# Side-chain replacements in a minibinder against a CULT domain protein

The target is the CULT domain-containing protein from *Desulfatirhabdium butyrativorans*.

Target sequence: MSMVSAADATALRLKGKPERFSDALLDPGIGVRRKRETASRKEPIRCVACREPVTEERYRIVVQDSHVHVFTNPYGIVFEIGCFELAPGCRLVGLHSDEFTWFAGFSWQIAVCCGCEGHLGWRFTSDIRVFWALVLDRLT

Starting minibinder sequence: NLIEKLEKMNPKELVALSEQVKDFDLDPELEKEYKEIKLGLGQPNPSEEEYEKLLKFMKKFVKKVYKKQ

All structures and binding outcomes here are computed predictions, untested by experiment.

## The binder's helix 3–4 junction

Replacing binder Glu48→Trp is predicted to be a strongly affinity-reducing change, so the starting design remains the parent sequence, the one on which each variant is built. At this helix 4 position, glutamate and tryptophan both only graze target Tyr75. The contacts do not explain the loss.

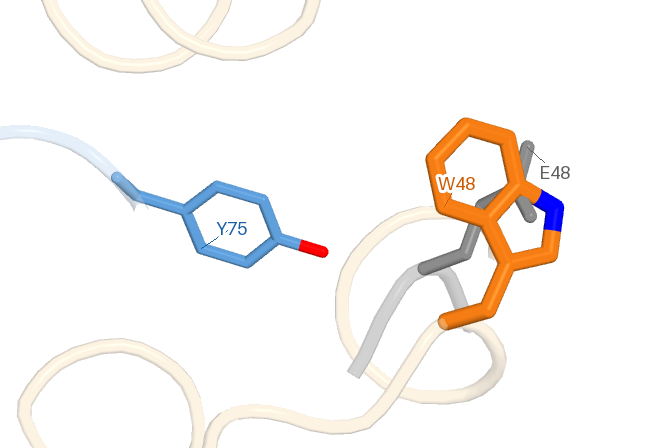
Binder Glu48→Trp beside target Tyr75, with the old side chain in gray, the new one in orange and the target in blue. Dashes in these pictures mark polar contacts in a single prediction; only those that persist from model to model count as bonds in the text.

The likely effect of Gly42→Ala is that binding gets much weaker. The glycine, in helix 3, lightly brushes target Asn73, Ile77, Phe79, His119 and Trp122. Alanine rests against His119 and makes a backbone hydrogen bond to Trp122, but the binder shifts. Although its Leu39 gains target Val112, its Leu41 leaves target Tyr75, and its Gln43 loses both packing with target Ile110 and a hydrogen bond to Trp122. The methyl group seems to offer too little in exchange, and it is not kept.

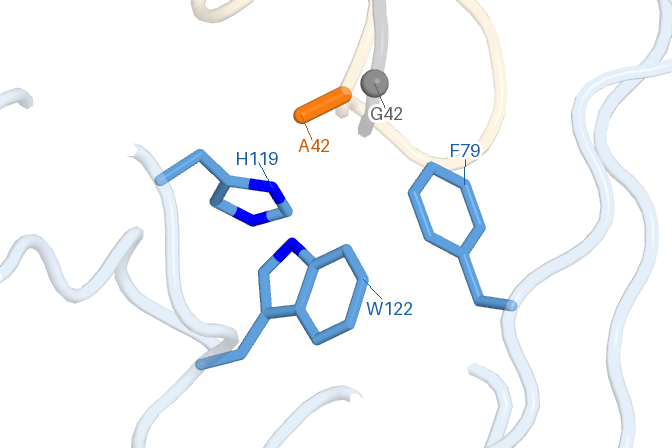
Gly42→Ala near target Phe79, His119 and Trp122, with the old binder overlaid on the new pose.

What Asn45→His + Ser47→Asn + Tyr51→Phe produces is far weaker predicted binding. In the parent sequence, loop residue Asn45 hydrogen-bonds to target Glu99 and lies against Glu99, Phe100 and Trp108. Binder Tyr51 leans on target Tyr75, which binder Ser47 just reaches. The variant cannot be placed reliably on the target, so no single replacement can be blamed, and all are dropped.

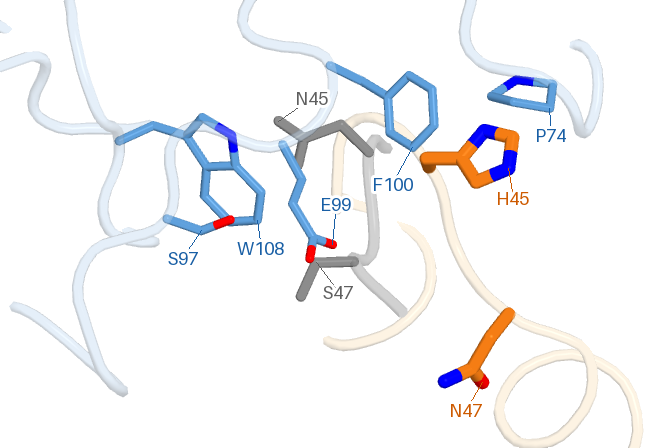
Asn45→His and Ser47→Asn with target Pro74, Glu99, Phe100 and Trp108.

For Asn45→Lys alone, binding is expected to fall sharply. Lysine might seem a natural partner for the negative charge of target Glu99, yet no dependable complex emerges. Asparagine stays: its compact amide probably fits beside target Phe100 and Trp108 while bonding to Glu99 in a way a long, charged chain cannot.

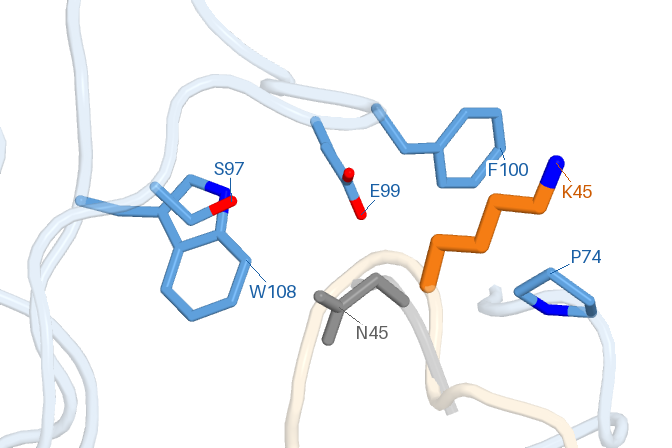
Asn45→Lys with target Ser97, Glu99, Phe100 and Trp108.

In this binder, Pro46→Phe greatly reduces predicted binding and is set aside. The loop proline nestles against target Pro74 and Tyr75, whereas the variant has no trustworthy bound arrangement. Proline restricts the backbone as well as offering a small nonpolar surface, so phenylalanine may both loosen the loop and crowd the site.

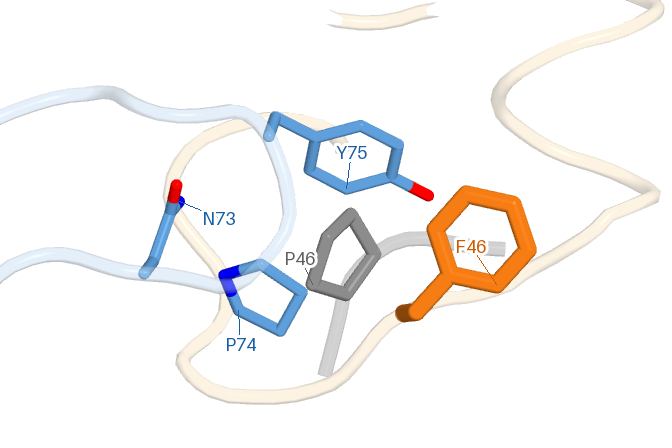
Pro46→Phe next to target Asn73, Pro74 and Tyr75.

Judged against the parent sequence, the Gly42→Glu variant's modelled hold on the target is firmer. Where glycine makes only glancing contact, glutamate lies against target Phe79, hydrogen-bonds to target His119 and forms a salt bridge with target Arg138. Its methylene groups suit an aromatic surface, and its carboxylate suits a hydrogen-bond donor and a positive charge. Reaching these polar partners plausibly separates it from alanine. This variant becomes the parent sequence.

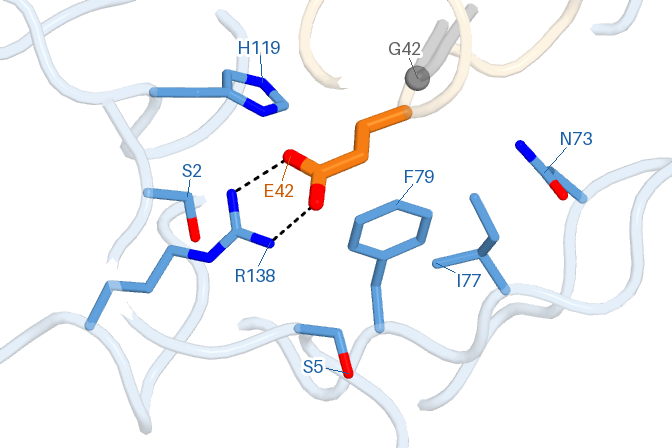
Gly42→Glu among target Asn73, Ile77, Phe79, His119 and Arg138.

For the binder in complex with the target, Tyr34→Gly + Leu41→Phe + Gln43→Arg is computed to be strongly affinity-reducing and is not retained. Binder position 34 has no lasting target contact either way. Phe41 preserves leucine's backbone hydrogen bond to target Asn73 and its contact with Tyr75, and adds target Ile77. Arg43 keeps target Asn73 and Trp108 but gives up glutamine's contact with Ile110 and hydrogen bond to Trp122. As the binder moves, its Leu39 gains target Ile110 and its Pro44 loses target Phe100. Arginine may fit poorly, or glycine may destabilize helix 3, but these effects cannot be separated.

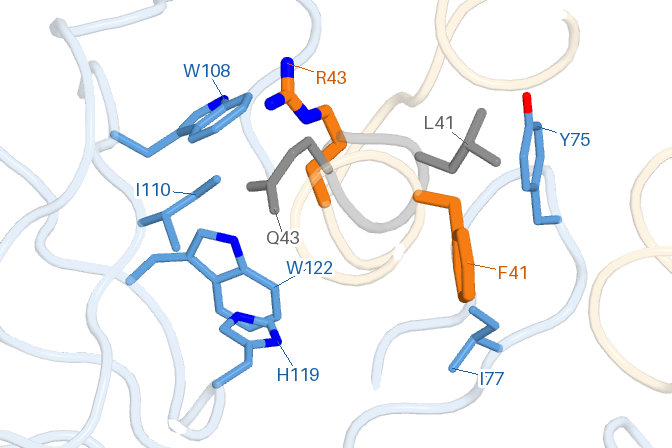
Gln43→Arg and Leu41→Phe with target Tyr75, Ile77, Trp108, Ile110 and Trp122.

## The helix 2–3 loop and the surrounding helices

The likely effect of Asp27→Pro is that binding gets neither stronger nor weaker. The binder settles differently, but neither side chain at this loop position engages the target consistently. The parent sequence keeps aspartate.

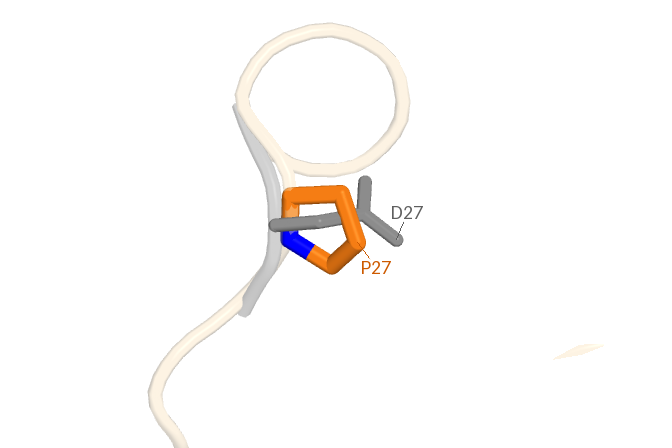
Asp27→Pro, with no target residue near enough to draw.

Leu2→Asn + Glu19→Lys + Lys22→Glu produces essentially unaltered binding in the prediction. These positions, in helix 1, helix 2 and the following loop, lack stable target contacts before and after. Despite two charge reversals and a shifted pose, there is no net benefit, and the parent sequence stands.

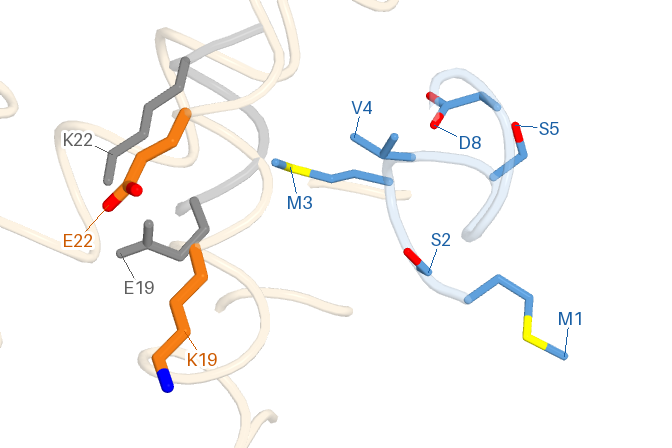
Lys22→Glu and Glu19→Lys with target Met1 through Ser5 and Asp8.

For Lys67→Ala, binding is expected to hold about level. Neither lysine nor alanine at this helix 4 site maintains contact with the target, which may be why removing the charge matters little. The variant is not adopted.

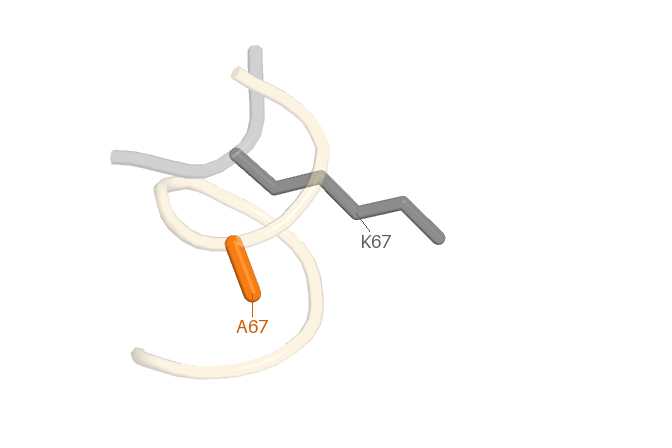
Lys67→Ala, with no target residue within drawing range.

## The surface facing target Tyr75, His119 and Trp122

Lys12→Arg + Leu39→Phe + Pro44→Ala reduces predicted binding severely. In the parent sequence, Lys12 meets target Tyr75, Leu39 meets target His119, and Pro44 sits among target Phe100, Trp102, Trp108 and Trp122. The variant yields no reliable complex and is discarded. Proline rings pack well against aromatic faces, so losing Pro44 is a plausible cause, though it is not tested alone.

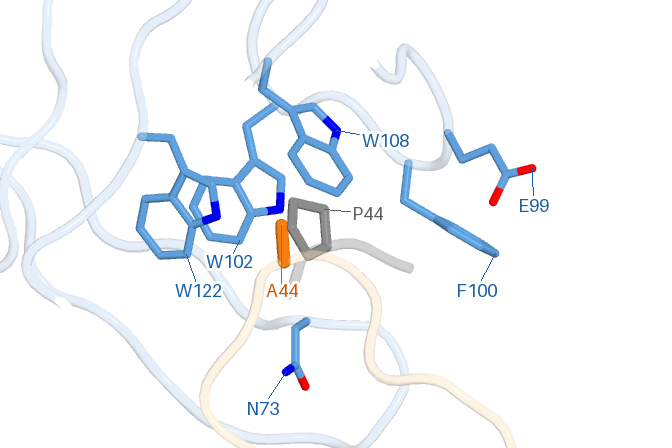
Pro44→Ala amid target Phe100, Trp102, Trp108 and Trp122.

Compared with the parent sequence, Val15→Leu + Leu39→Phe + Leu41→Phe has a much looser predicted hold. Binder Val15, in helix 2, normally touches target Tyr75 and Ile77, while binder Leu39 and Leu41 cover target His119 and Tyr75, respectively. Every replacement adds nonpolar bulk, which together may overfill the interface, but without a credible bound structure this remains a guess. None is carried forward.

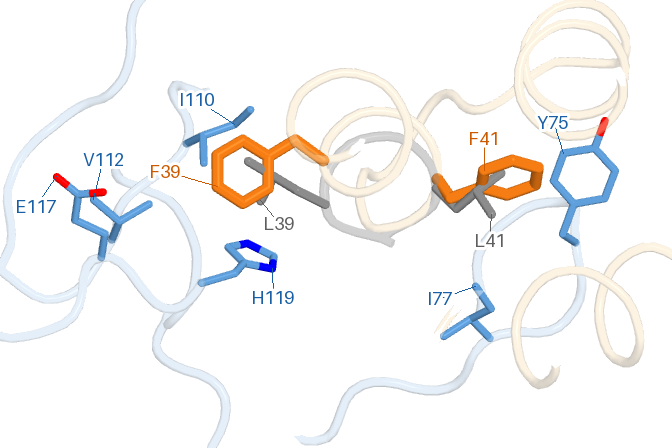
Leu41→Phe and Leu39→Phe facing target Tyr75, Ile77, Ile110, Val112 and His119.

Lys35→Trp + Leu39→Phe + Asn45→Ala is modelled as an affinity-reducing change. Binder position 35 has no regular partner either way, and Phe39 extends beyond target His119 to Ile110 and Val112. Ala45 still touches target Glu99 and Phe100 but lacks the Glu99 hydrogen bond and the Trp108 contact. Nearby, binder Glu42 gains target Ile77 but loses its bond to His119, binder Gln43 leaves target Trp108, and binder Pro44 leaves target Phe100. The extra nonpolar packing apparently fails to repay these losses, so the parent sequence stays.

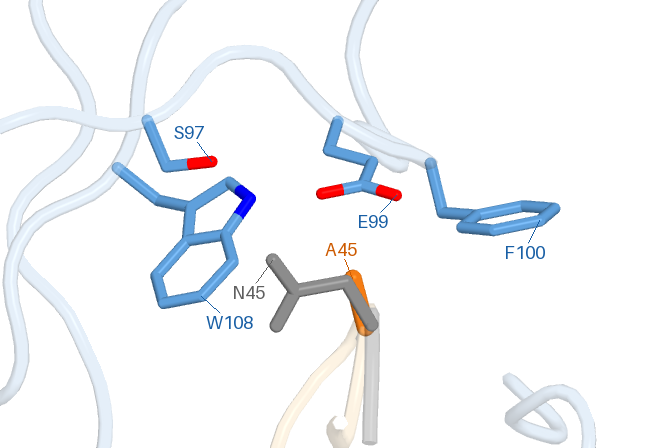
Asn45→Ala beside target Ser97, Glu99, Phe100 and Trp108.

## From the helix 2–3 loop through helix 4

With Lys22→Gly, binding is predicted to get neither stronger nor weaker. Neither residue holds on to the target from this loop position, suggesting that lysine contributes little here. Glycine is not taken up.

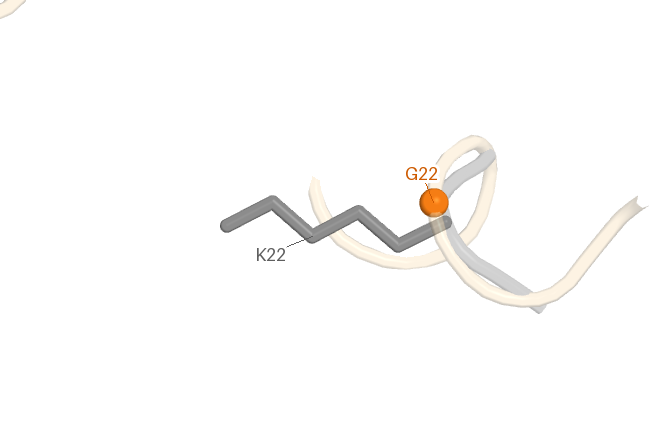
Lys22→Gly, with the old binder overlaid on the new pose and no target residue close enough to show.

What Glu31→Met produces is roughly unchanged computed binding. This helix 3 position makes no persistent target contact whether charged or nonpolar, and the parent sequence keeps glutamate.

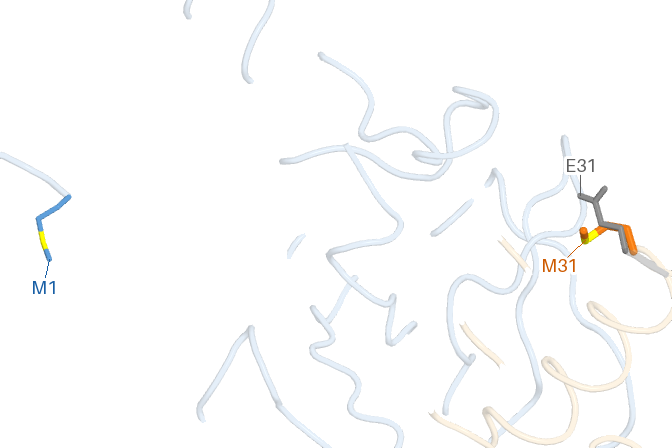
Glu31→Met with target Met1.

For Tyr34→Phe + Glu42→Ala + Pro46→Val, binding is expected to fall steeply. Binder Tyr34 has no stable target partner, but alanine removes the side chain that engages target Phe79, His119 and Arg138, and valine replaces the ring resting on target Asn73, Pro74 and Tyr75. No convincing complex forms, and the variant is dropped. Earlier results make both positions 42 and 46 suspects, without showing their shares.

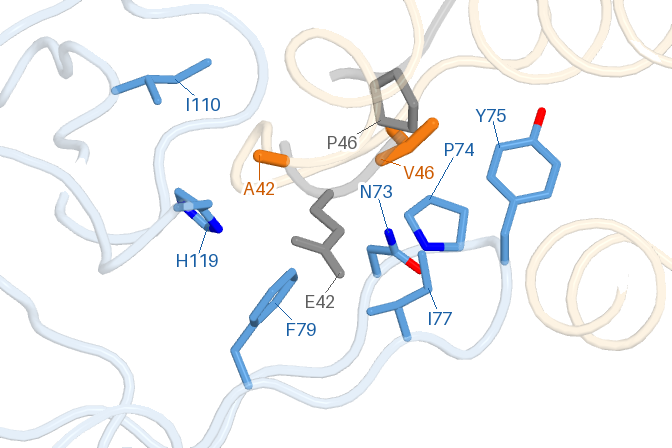
Glu42→Ala and Pro46→Val with target Asn73, Pro74, Tyr75, Phe79 and His119.

In this binder, Lys22→Glu + Asp23→Tyr + Lys67→Ala boosts predicted binding and becomes the parent sequence. Unlike the lysine it replaces, Glu22 rests against target Lys15; their charges are complementary, although no salt bridge is seen. Binder positions 23 and 67 remain without lasting target contact. Elsewhere, binder Leu2 gains target Asp8 and Leu12, and binder Leu17 gains target Met1, suggesting a closer fit to the target's N-terminal segment. No replacement earns the credit alone: Lys67→Ala is neutral by itself, Lys22→Glu also appears in a neutral combination, and Asp23→Tyr is never isolated.

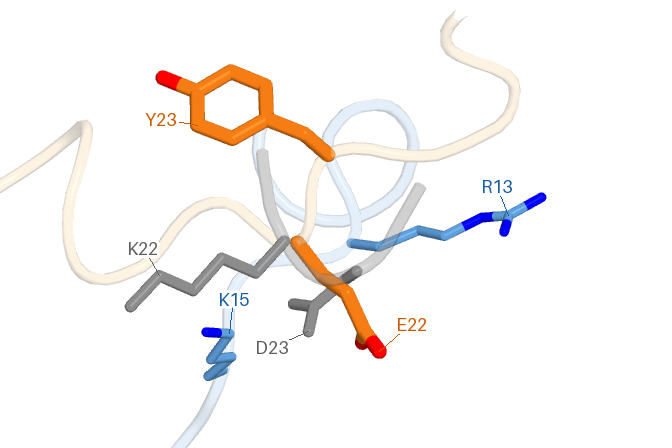
Lys22→Glu and Asp23→Tyr near target Arg13 and Lys15, with the old binder overlaid on the new pose.

## The whole interface

The best design carries Lys22→Glu + Asp23→Tyr + Gly42→Glu + Lys67→Ala. Its predicted binding is far better than that of the starting design, and its interface is modelled with confidence.

Final sequence: NLIEKLEKMNPKELVALSEQVEYFDLDPELEKEYKEIKLGLEQPNPSEEEYEKLLKFMKKFVKKVYAKQ

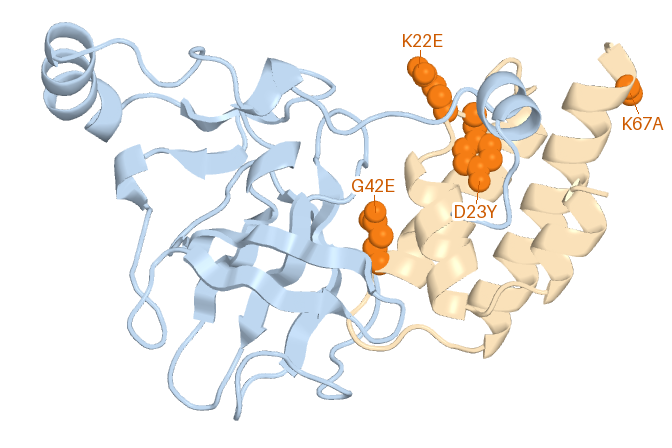
The final complex, with the target in pale blue, the binder in pale orange and the side chains that differ from the start as orange spheres.

The predictions favor a closely fitted binder segment at positions 42–46. Position 42 does best with glutamate, which is long enough to lie on target Phe79 and bring an acid to His119 and Arg138. Neutral amides suit positions 43 and 45, hydrogen-bonding to target Trp122 and Glu99, respectively. Prolines suit position 44, in the target's aromatic cluster, and position 46, against target Pro74 and Tyr75. Moderately sized aliphatic residues at binder positions 15, 39 and 41 cover target Tyr75, Ile77 and His119. The evidence for these three positions, and for 43 and 44, comes only from combined replacements.

A second patch engages the target's N-terminal segment. In the final model, binder Leu2, Leu17, Val21, Phe61 and Val65 supply nonpolar packing, binder Lys5 and Tyr66 bond to target Asp8, and binder Glu22 meets target Lys15, though their individual contributions are unresolved.

The predictions disfavor alanine at binder position 42, lysine at 45, phenylalanine at 46, tryptophan at 48, and enlarging 15, 39 and 41 together. They favor preserving the loop at 43–46 and giving nearby target side chains complementary partners.